The starting design is a nanobody (VHH) modelled against a DUF3764 family protein from an Ignavibacteriota bacterium, or possibly one domain of it. Everything said here about binding comes from computed structures and outcomes, with nothing measured.

Target sequence: MITIVFSHGVKDFTEWKKVYDANAEHRAKAGVNVTGLYQSVDDPNMVTIIGNVPSVEDFNNFNSDPELISEMQKAGVTGIPEVKILNKVE

Starting nanobody: EVQLVESGGGLVQPGGSLRLSCAASGGDSNIDNVGWFRQAPGKEREFVAAINASRGKTAYADSVKGRFTISADNSKNTAYLQMNSLKPEDTAVYYCAKYSGGFFDDWGQGTLVTVSS

Folding the sequences together gives this model.
């Protein structure tokens, strides 16, 4: 089990959130368990997602799915995401 | 460093077909995760299609579904975009890009497609 911290910009959080919610089953089938969804205090269109996945391979497979890519482009994801892939120590 | 080079663009009449190529060389030239984007004059770059070749998965923008087909040939480190039933609205510079970590980070220089009678 590993932890992912994933941050990116969006054009419009409300529209992005609709697409995010619509993909809940897709995430669940991939073993992705989101533990928190956050907006930057200074920018509501800067989003951070924290979650757990079974392995780096599972994360890479989920994150490279062309259908997810298409949905994220439709949702207005912008910029280069910041990604941290973490082992829990304690 | 990976280098991506698009080719196959040109002038074509409405209803015609073109096949674009995206050849990868250098660094990590694996063509497993590739997308195509296009940018018309005065517009933002828009998503066209993406492929994950090792998993056999593809996705398309609604505006091109049924007309465009993305594919990849890893023995040649080349991805393709077959464009059929072309319309004047498809006129743009077409770019390929590799993606990883859910985002596109290696881009080609583009190839121009003009659809005009």

Residues are numbered sequentially along each chain, not by an antibody scheme. The nanobody sits across a mostly helical stretch of the target. In CDR2, A50, N52, K57 and A59 gather around target P66, while R55 hydrogen-bonds to target N61. In CDR3, Y99 and F104 rest on target I69, the backbones of G101 and G102 bond to target N63, and F103 meets target I80 and P81. The framework takes part too: F37 and F47 lie against target Q73, and E44 and D62 form salt bridges with target K11 and K74.

Each variant is made from the parent, the best design up to that point.

## Variant 1: F103Y

With F103Y, the complex is predicted to form about as readily as before. This CDR3 ring lies against target I80 and P81, and tyrosine keeps both while reaching V83. Elsewhere, binder A59 loses contact with target E67. The added hydroxyl seems tolerated but brings no clear benefit, so the parent stays.

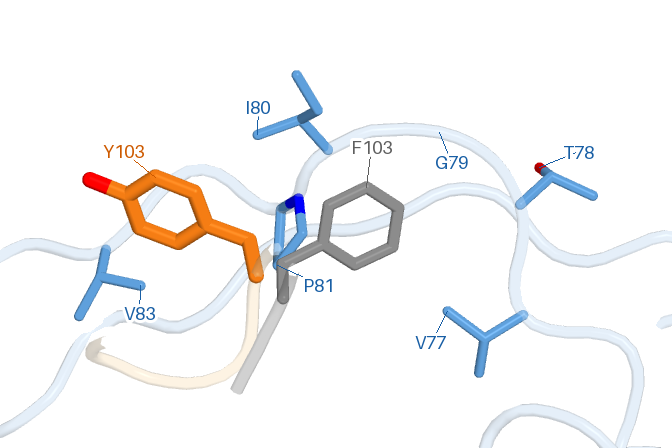
F103Y beside target I80, P81 and V83, with the old side chain in gray, the new one in orange and target residues in blue. Throughout, dashed lines are the polar contacts of just the one model drawn; a bond that most other predictions lack is treated as absent in the text.

## Variant 2: I51K and T58Y

The pair I51K and T58Y underperforms the parent in the prediction. Both CDR2 residues originally only graze target P66, and T58 also brushes E67. The variant has no reliable pose, so its contacts cannot explain the loss. Position 51 usually faces into a nanobody's core, where lysine would be costly, but neither replacement can be singled out. Both are dropped.

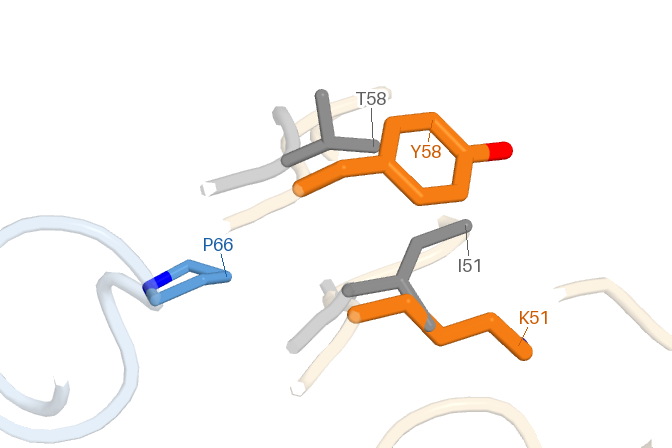
I51K and T58Y near target P66.

## Variant 3: I51L

For I51L, the computed verdict is no real difference. Leucine, like isoleucine, makes only glancing contact with target P66, and binder A59 again slips off target E67. Exchanging similar hydrophobic residues at the margin appears to matter little, and I51 stays.

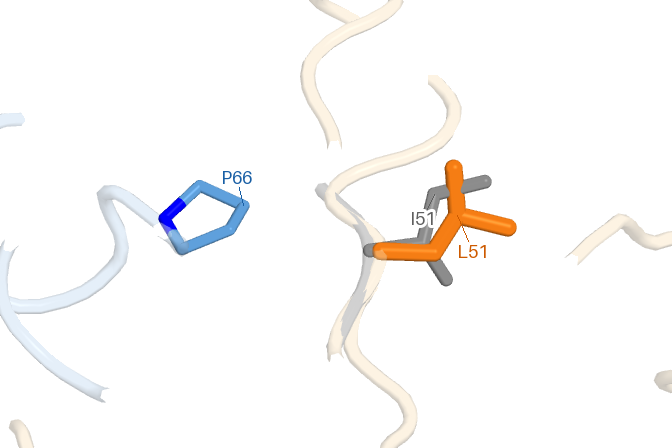
I51L near target P66.

## Variant 4: K57F

The prediction places K57F below the parent. In CDR2, K57 forms a salt bridge with target D65 and lies against P66. Phenylalanine could in principle cover a proline, but it has no charge to offer aspartate. That is a plausible cause, though the variant settles into no dependable pose to check it against. K57 is kept.

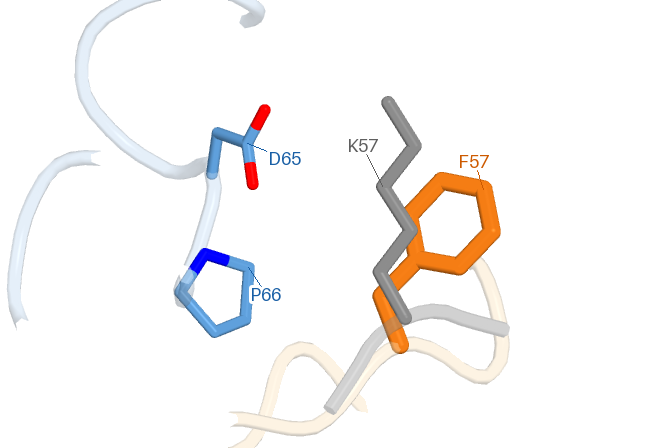
K57F with target D65 and P66.

## Variant 5: A59S and Y99D

With A59S and Y99D, the complex is predicted to form less readily. Binder A59 fits against target P66 and E67, while Y99 covers target S64 and I69 and bonds to the S64 backbone. The new pose is too uncertain to read. Aspartate would put a charge where a ring covered isoleucine, but serine may share the blame. Neither is kept.

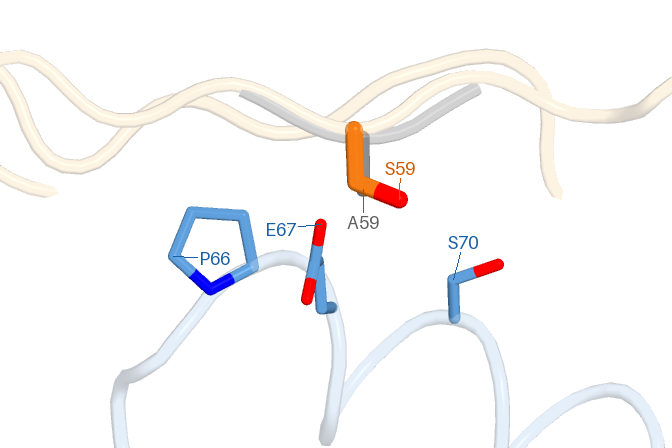
A59S with target P66, E67 and S70.

## Variant 6: T58F, A59R and G102S

Together, T58F, A59R and G102S are predicted to fall far short of the parent, and no trustworthy pose emerges. In the parent, T58 skims target P66 and E67, A59 sits against them, and G102 pairs its backbone with that of target N63. Arginine may be too large for alanine's space, but the three effects cannot be separated. All are discarded.

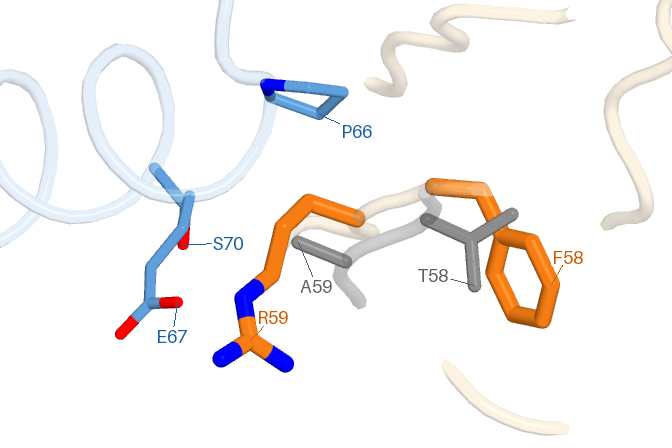
T58F and A59R with target P66, E67 and S70.

## Variant 7: D32N, G101N and G102Y

For D32N, G101N and G102Y, the computed verdict is better. The two CDR3 glycines offered only backbone bonds to target N63. Now N101 bonds to N63 and touches target F6. Y102 keeps the backbone pairing and spreads over target F6, H8, N63, L68, I69, M72 and V77, adding hydrogen bonds to H8 and, through its backbone, Q73. Binder N52 also gains a bond to the backbone of target S64.

Covering this largely hydrophobic patch is the likeliest source of the gain, though no replacement is isolated here. Position 32, in CDR1, has no lasting contact before or after. All three enter the new parent.

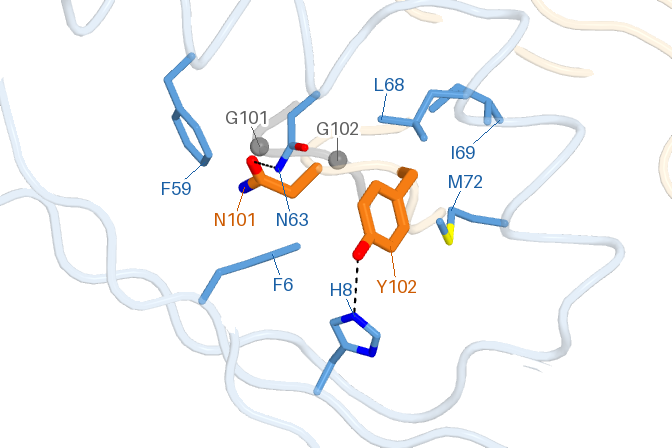
G101N and G102Y among target F6, H8, N63, L68, I69 and M72.

## Variant 8: R55H and F103G

Modelling puts R55H with F103G below the parent. Histidine keeps the hydrogen bond to target N61 but loses arginine's packing there. F103, which in this parent lies along target H8, V77, T78, G79 and P81, gives way to a glycine that hardly reaches P81. Binder Y102 also loses target F6 and its backbone pairing with N63. A few contacts appear elsewhere, but they apparently cannot replace the lost surface. The parent stands.

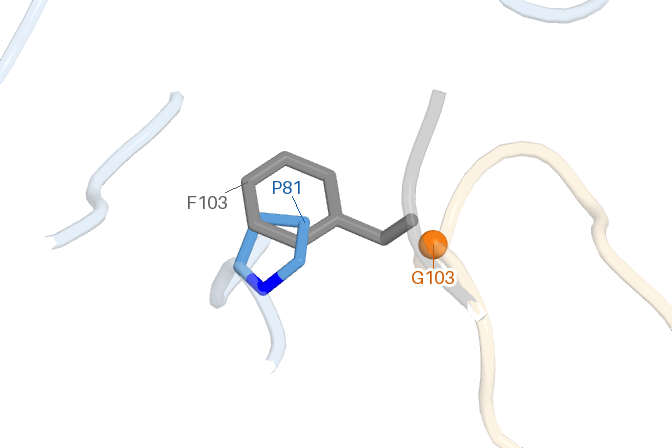
F103G near target P81, with the old binder laid onto the new pose.

## Variant 9: F103Y

When F103Y is made in this parent, the complex is expected to form about as readily. The ring shifts from the patch around target H8 and V77 to G79, I80 and P81, and binder N52 loses its bond to the target S64 backbone. The site seems to accept a ring in more than one position. The replacement is not kept.

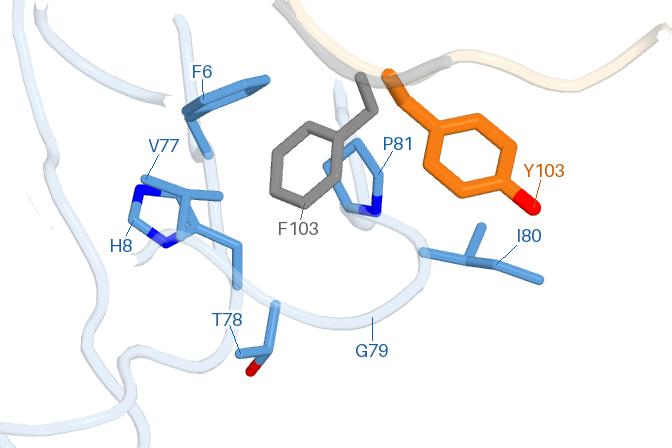
F103Y with target H8, V77, T78, G79, I80 and P81.

## Variant 10: S100T and F103H

The pair S100T and F103H outperforms the parent in the prediction. Neither serine nor threonine at CDR3 position 100 holds a target contact. H103 settles on target I80 and P81, a smaller footprint than phenylalanine's, and binder N101 gains P81. Meanwhile, Y102 loses its packing and backbone pairing with target N63, and N52 its bond to the S64 backbone.

The contacts do not explain the gain. Threonine might steady the loop, or a more polar ring might suit a partly exposed spot. Both replacements are carried forward.

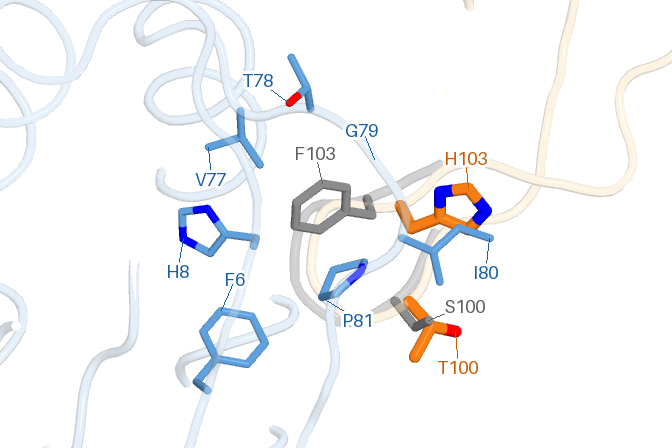
S100T and F103H with target V77, T78, G79, I80 and P81.

## Variant 11: N101F, Y102G and H103Y

For N101F, Y102G and H103Y, the computed verdict is far worse. F101 finds target F59, N60 and I85 but gives up asparagine's bond to N63. G102 makes only a backbone pairing with N63, leaving the patch around F6, L68, I69 and M72. Y103 touches I80 and P81 as histidine did. A ring at 101 apparently cannot stand in for one at 102, at least in this combination, and the parent is retained.

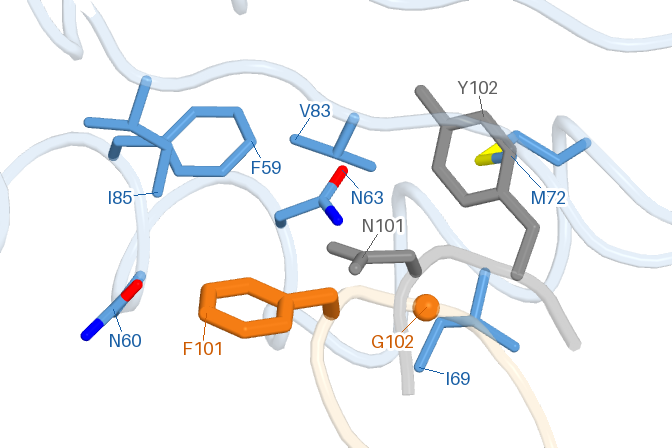
N101F and Y102G with target F59, N60, N63, I69, M72 and I85.

## Variant 12: Y102V

Y102V ranks below the parent in the prediction. Valine still reaches target L68, I69 and M72 and pairs its backbone with N63, but it misses F6, H8 and V77. Neighboring N101 loses target F6 and P81 as well. This single replacement shows that tyrosine matters, probably because a short hydrophobic side chain covers too little of the site. Y102 stays.

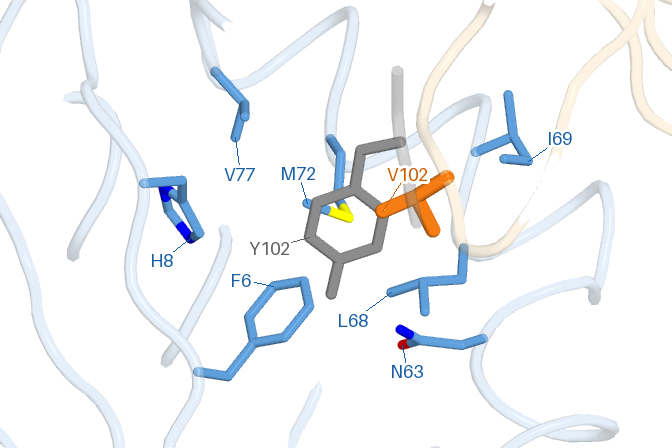
Y102V among target F6, H8, N63, L68, I69, M72 and V77.

## Variant 13: N33L

With N33L, the complex is predicted to form more readily. In CDR1, asparagine only brushed target S64, whereas leucine rests on both S64 and I69. A nonpolar side chain of similar size plausibly makes a better neighbor for isoleucine.

Nearby contacts rearrange. Binder Y99 leaves target S64 and bonds to N63, N52 regains the S64 backbone, and N101 loses F6. Y102 now lies against target F6, F59, N63 and V83 and bonds to N60. This variant becomes the parent.

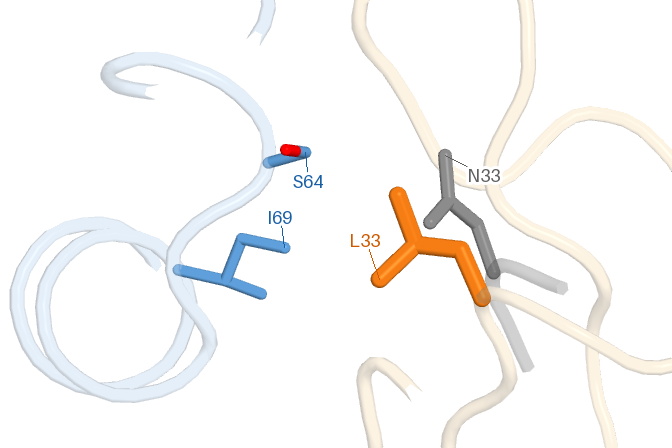
N33L with target S64 and I69.

## Variant 14: S29A, V34A and H103Y

The set S29A, V34A and H103Y is predicted to underperform the parent. The two CDR1 positions have no stable target contact in either form, and Y103 keeps target I80 and P81. However, binder L33 loses target I69, and Y102 loses its bond to N60. Shrinking V34, which normally points into the nanobody's core, may unsettle L33 next door, though that is only an inference. None is kept.

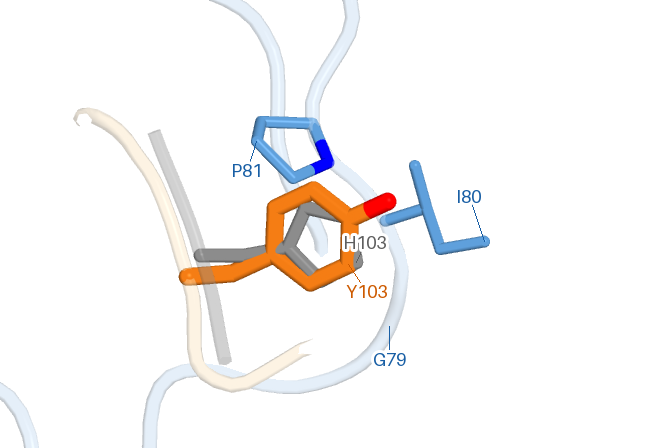
H103Y with target G79, I80 and P81.

## Variant 15: S29A

For S29A alone, the computed verdict is no real difference. Neither residue engages the target, and the interface is unchanged. This suggests that the previous loss came from V34A, H103Y or the combination. S29 stays.

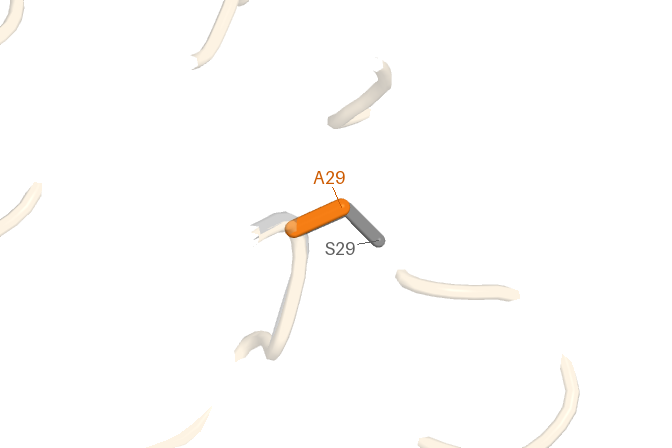
S29A, with no target residue close enough to be drawn.

## Variant 16: A50G and Y102W

Modelling places A50G with Y102W far below the parent. Position 50 only grazes target P66 either way. Tryptophan keeps tyrosine's packing partners and adds target I85, but the hydrogen bond to N60 disappears, and binder L33 comes off I69. The larger ring may crowd the interface, or glycine may loosen the base of CDR2. Both are dropped.

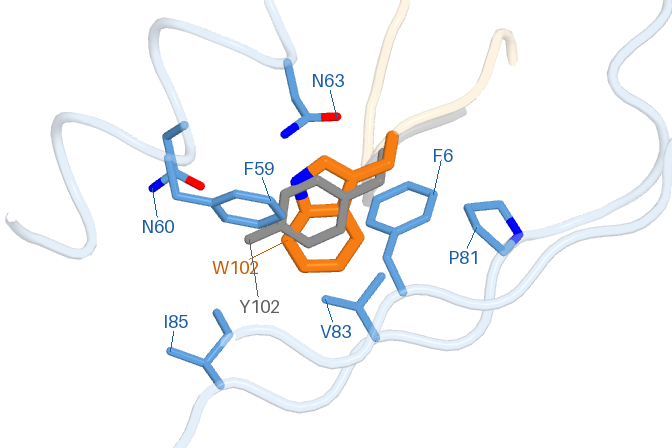
Y102W among target F6, F59, N60, N63, V83 and I85.

## Variant 17: R55N and Y99L

With R55N and Y99L, the complex is predicted to form far less readily. N55 loses both the bond and the packing that arginine made with target N61, probably for lack of reach. L99 scarcely meets target N63 and I69, where tyrosine bonded to one and covered the other. Binder F104 also leaves target Q73. Two attachment points weaken at once, so their shares are unknown, and the parent stands.

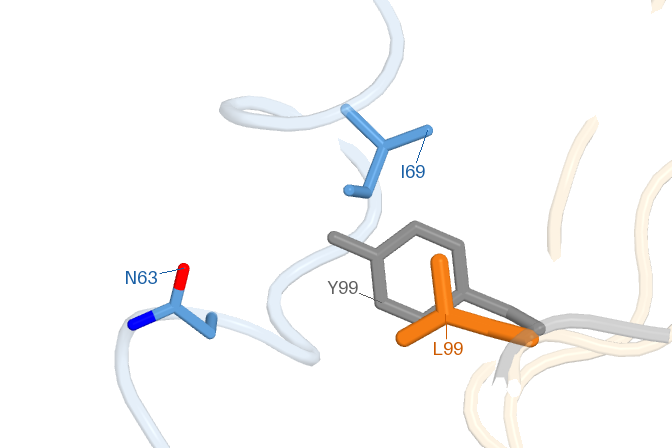
Y99L with target N63 and I69.

## Variant 18: L33M and Y99R

The pair L33M and Y99R trails the parent by a wide margin in the prediction. M33 keeps target S64 but misses I69. R99 still touches I69 and bonds to the backbone of N63, yet a flexible, charged side chain may be a poor substitute for a ring there. Binder R55 also loses its bond to target N61, and F104 leaves Q73. Neither replacement is kept.

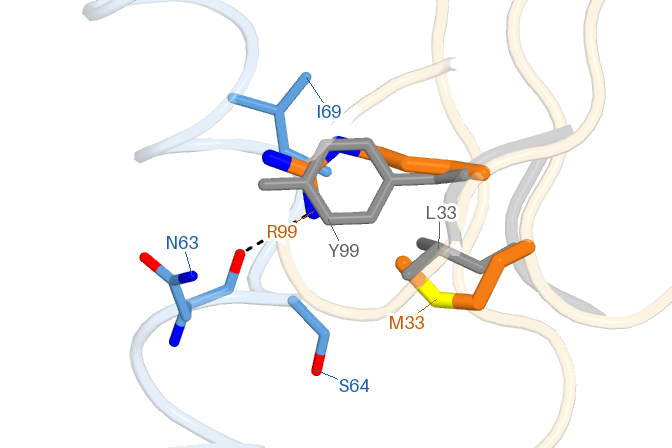
L33M and Y99R with target N63, S64 and I69.

## Variant 19: Y102G and H103Y

For Y102G and H103Y, the computed verdict is far worse. Glycine gives up tyrosine's packing and its bond to target N60, retaining only faint contact with F6, N63 and P81. Y103 holds target I80 and P81, while binder L33 loses I69. Binder D62 regains its salt bridge with target K74, with no sign of a rescue. The emptied site at 102 is the likelier cause, consistent with Y102V. The parent stays.

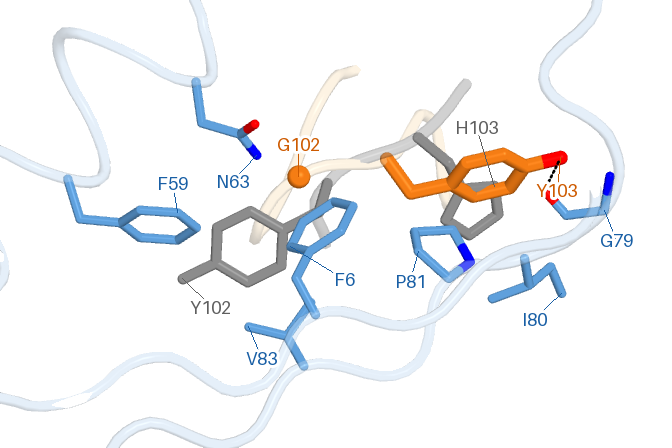
Y102G and H103Y with target F6, F59, N63, I80, P81 and V83.

## The final design and what the target wants

The best design overall is variant 13, carrying D32N, N33L, S100T, G101N, G102Y and F103H. It is predicted to be far better than the start, and its interface is modelled with confidence.

Final nanobody: EVQLVESGGGLVQPGGSLRLSCAASGGDSNINLVGWFRQAPGKEREFVAAINASRGKTAYADSVKGRFTISADNSKNTAYLQMNSLKPEDTAVYYCAKYTNYHFDDWGQGTLVTVSS

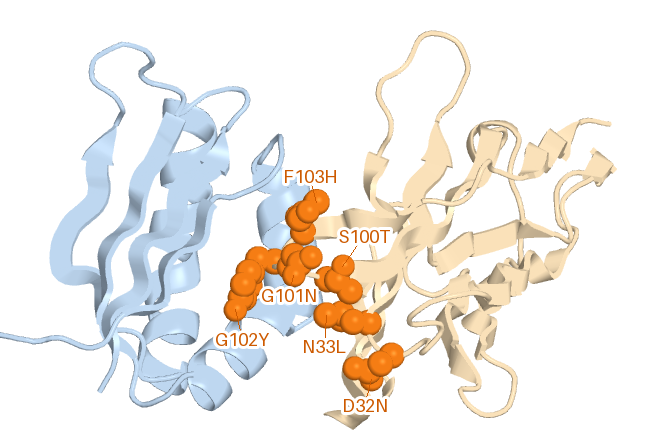
The whole final complex, with the target in pale blue, the binder in pale orange and side chains that differ from the start as orange spheres.

The predictions favor a binder that covers the target's hydrophobic patches while hydrogen-bonding to the polar residues beside them. At binder position 102, they favor tyrosine, with its ring against target F6, F59 and V83 and a bond to N60. Around target I69, they favor leucine at 33 and tyrosine at 99, joined by F104. Position 103 accepts a ring against target I80 and P81, with histidine preferred when accompanied by T100.

In CDR2, the favored design keeps a long hydrogen-bonding R55 for target N61, a positive K57 for D65, N52 for S64 and a small A59 against P66. Framework F37, F47 and E44 also hold their contacts, though they were never varied.

The predictions argue against shrinking Y102 or trading K57 for an uncharged ring. Replacing Y99 or R55, or putting tryptophan at 102, also fares poorly, but only in combinations, so those warnings are less certain. Conservative replacements away from the main contacts, such as I51L and S29A, are predicted to gain nothing.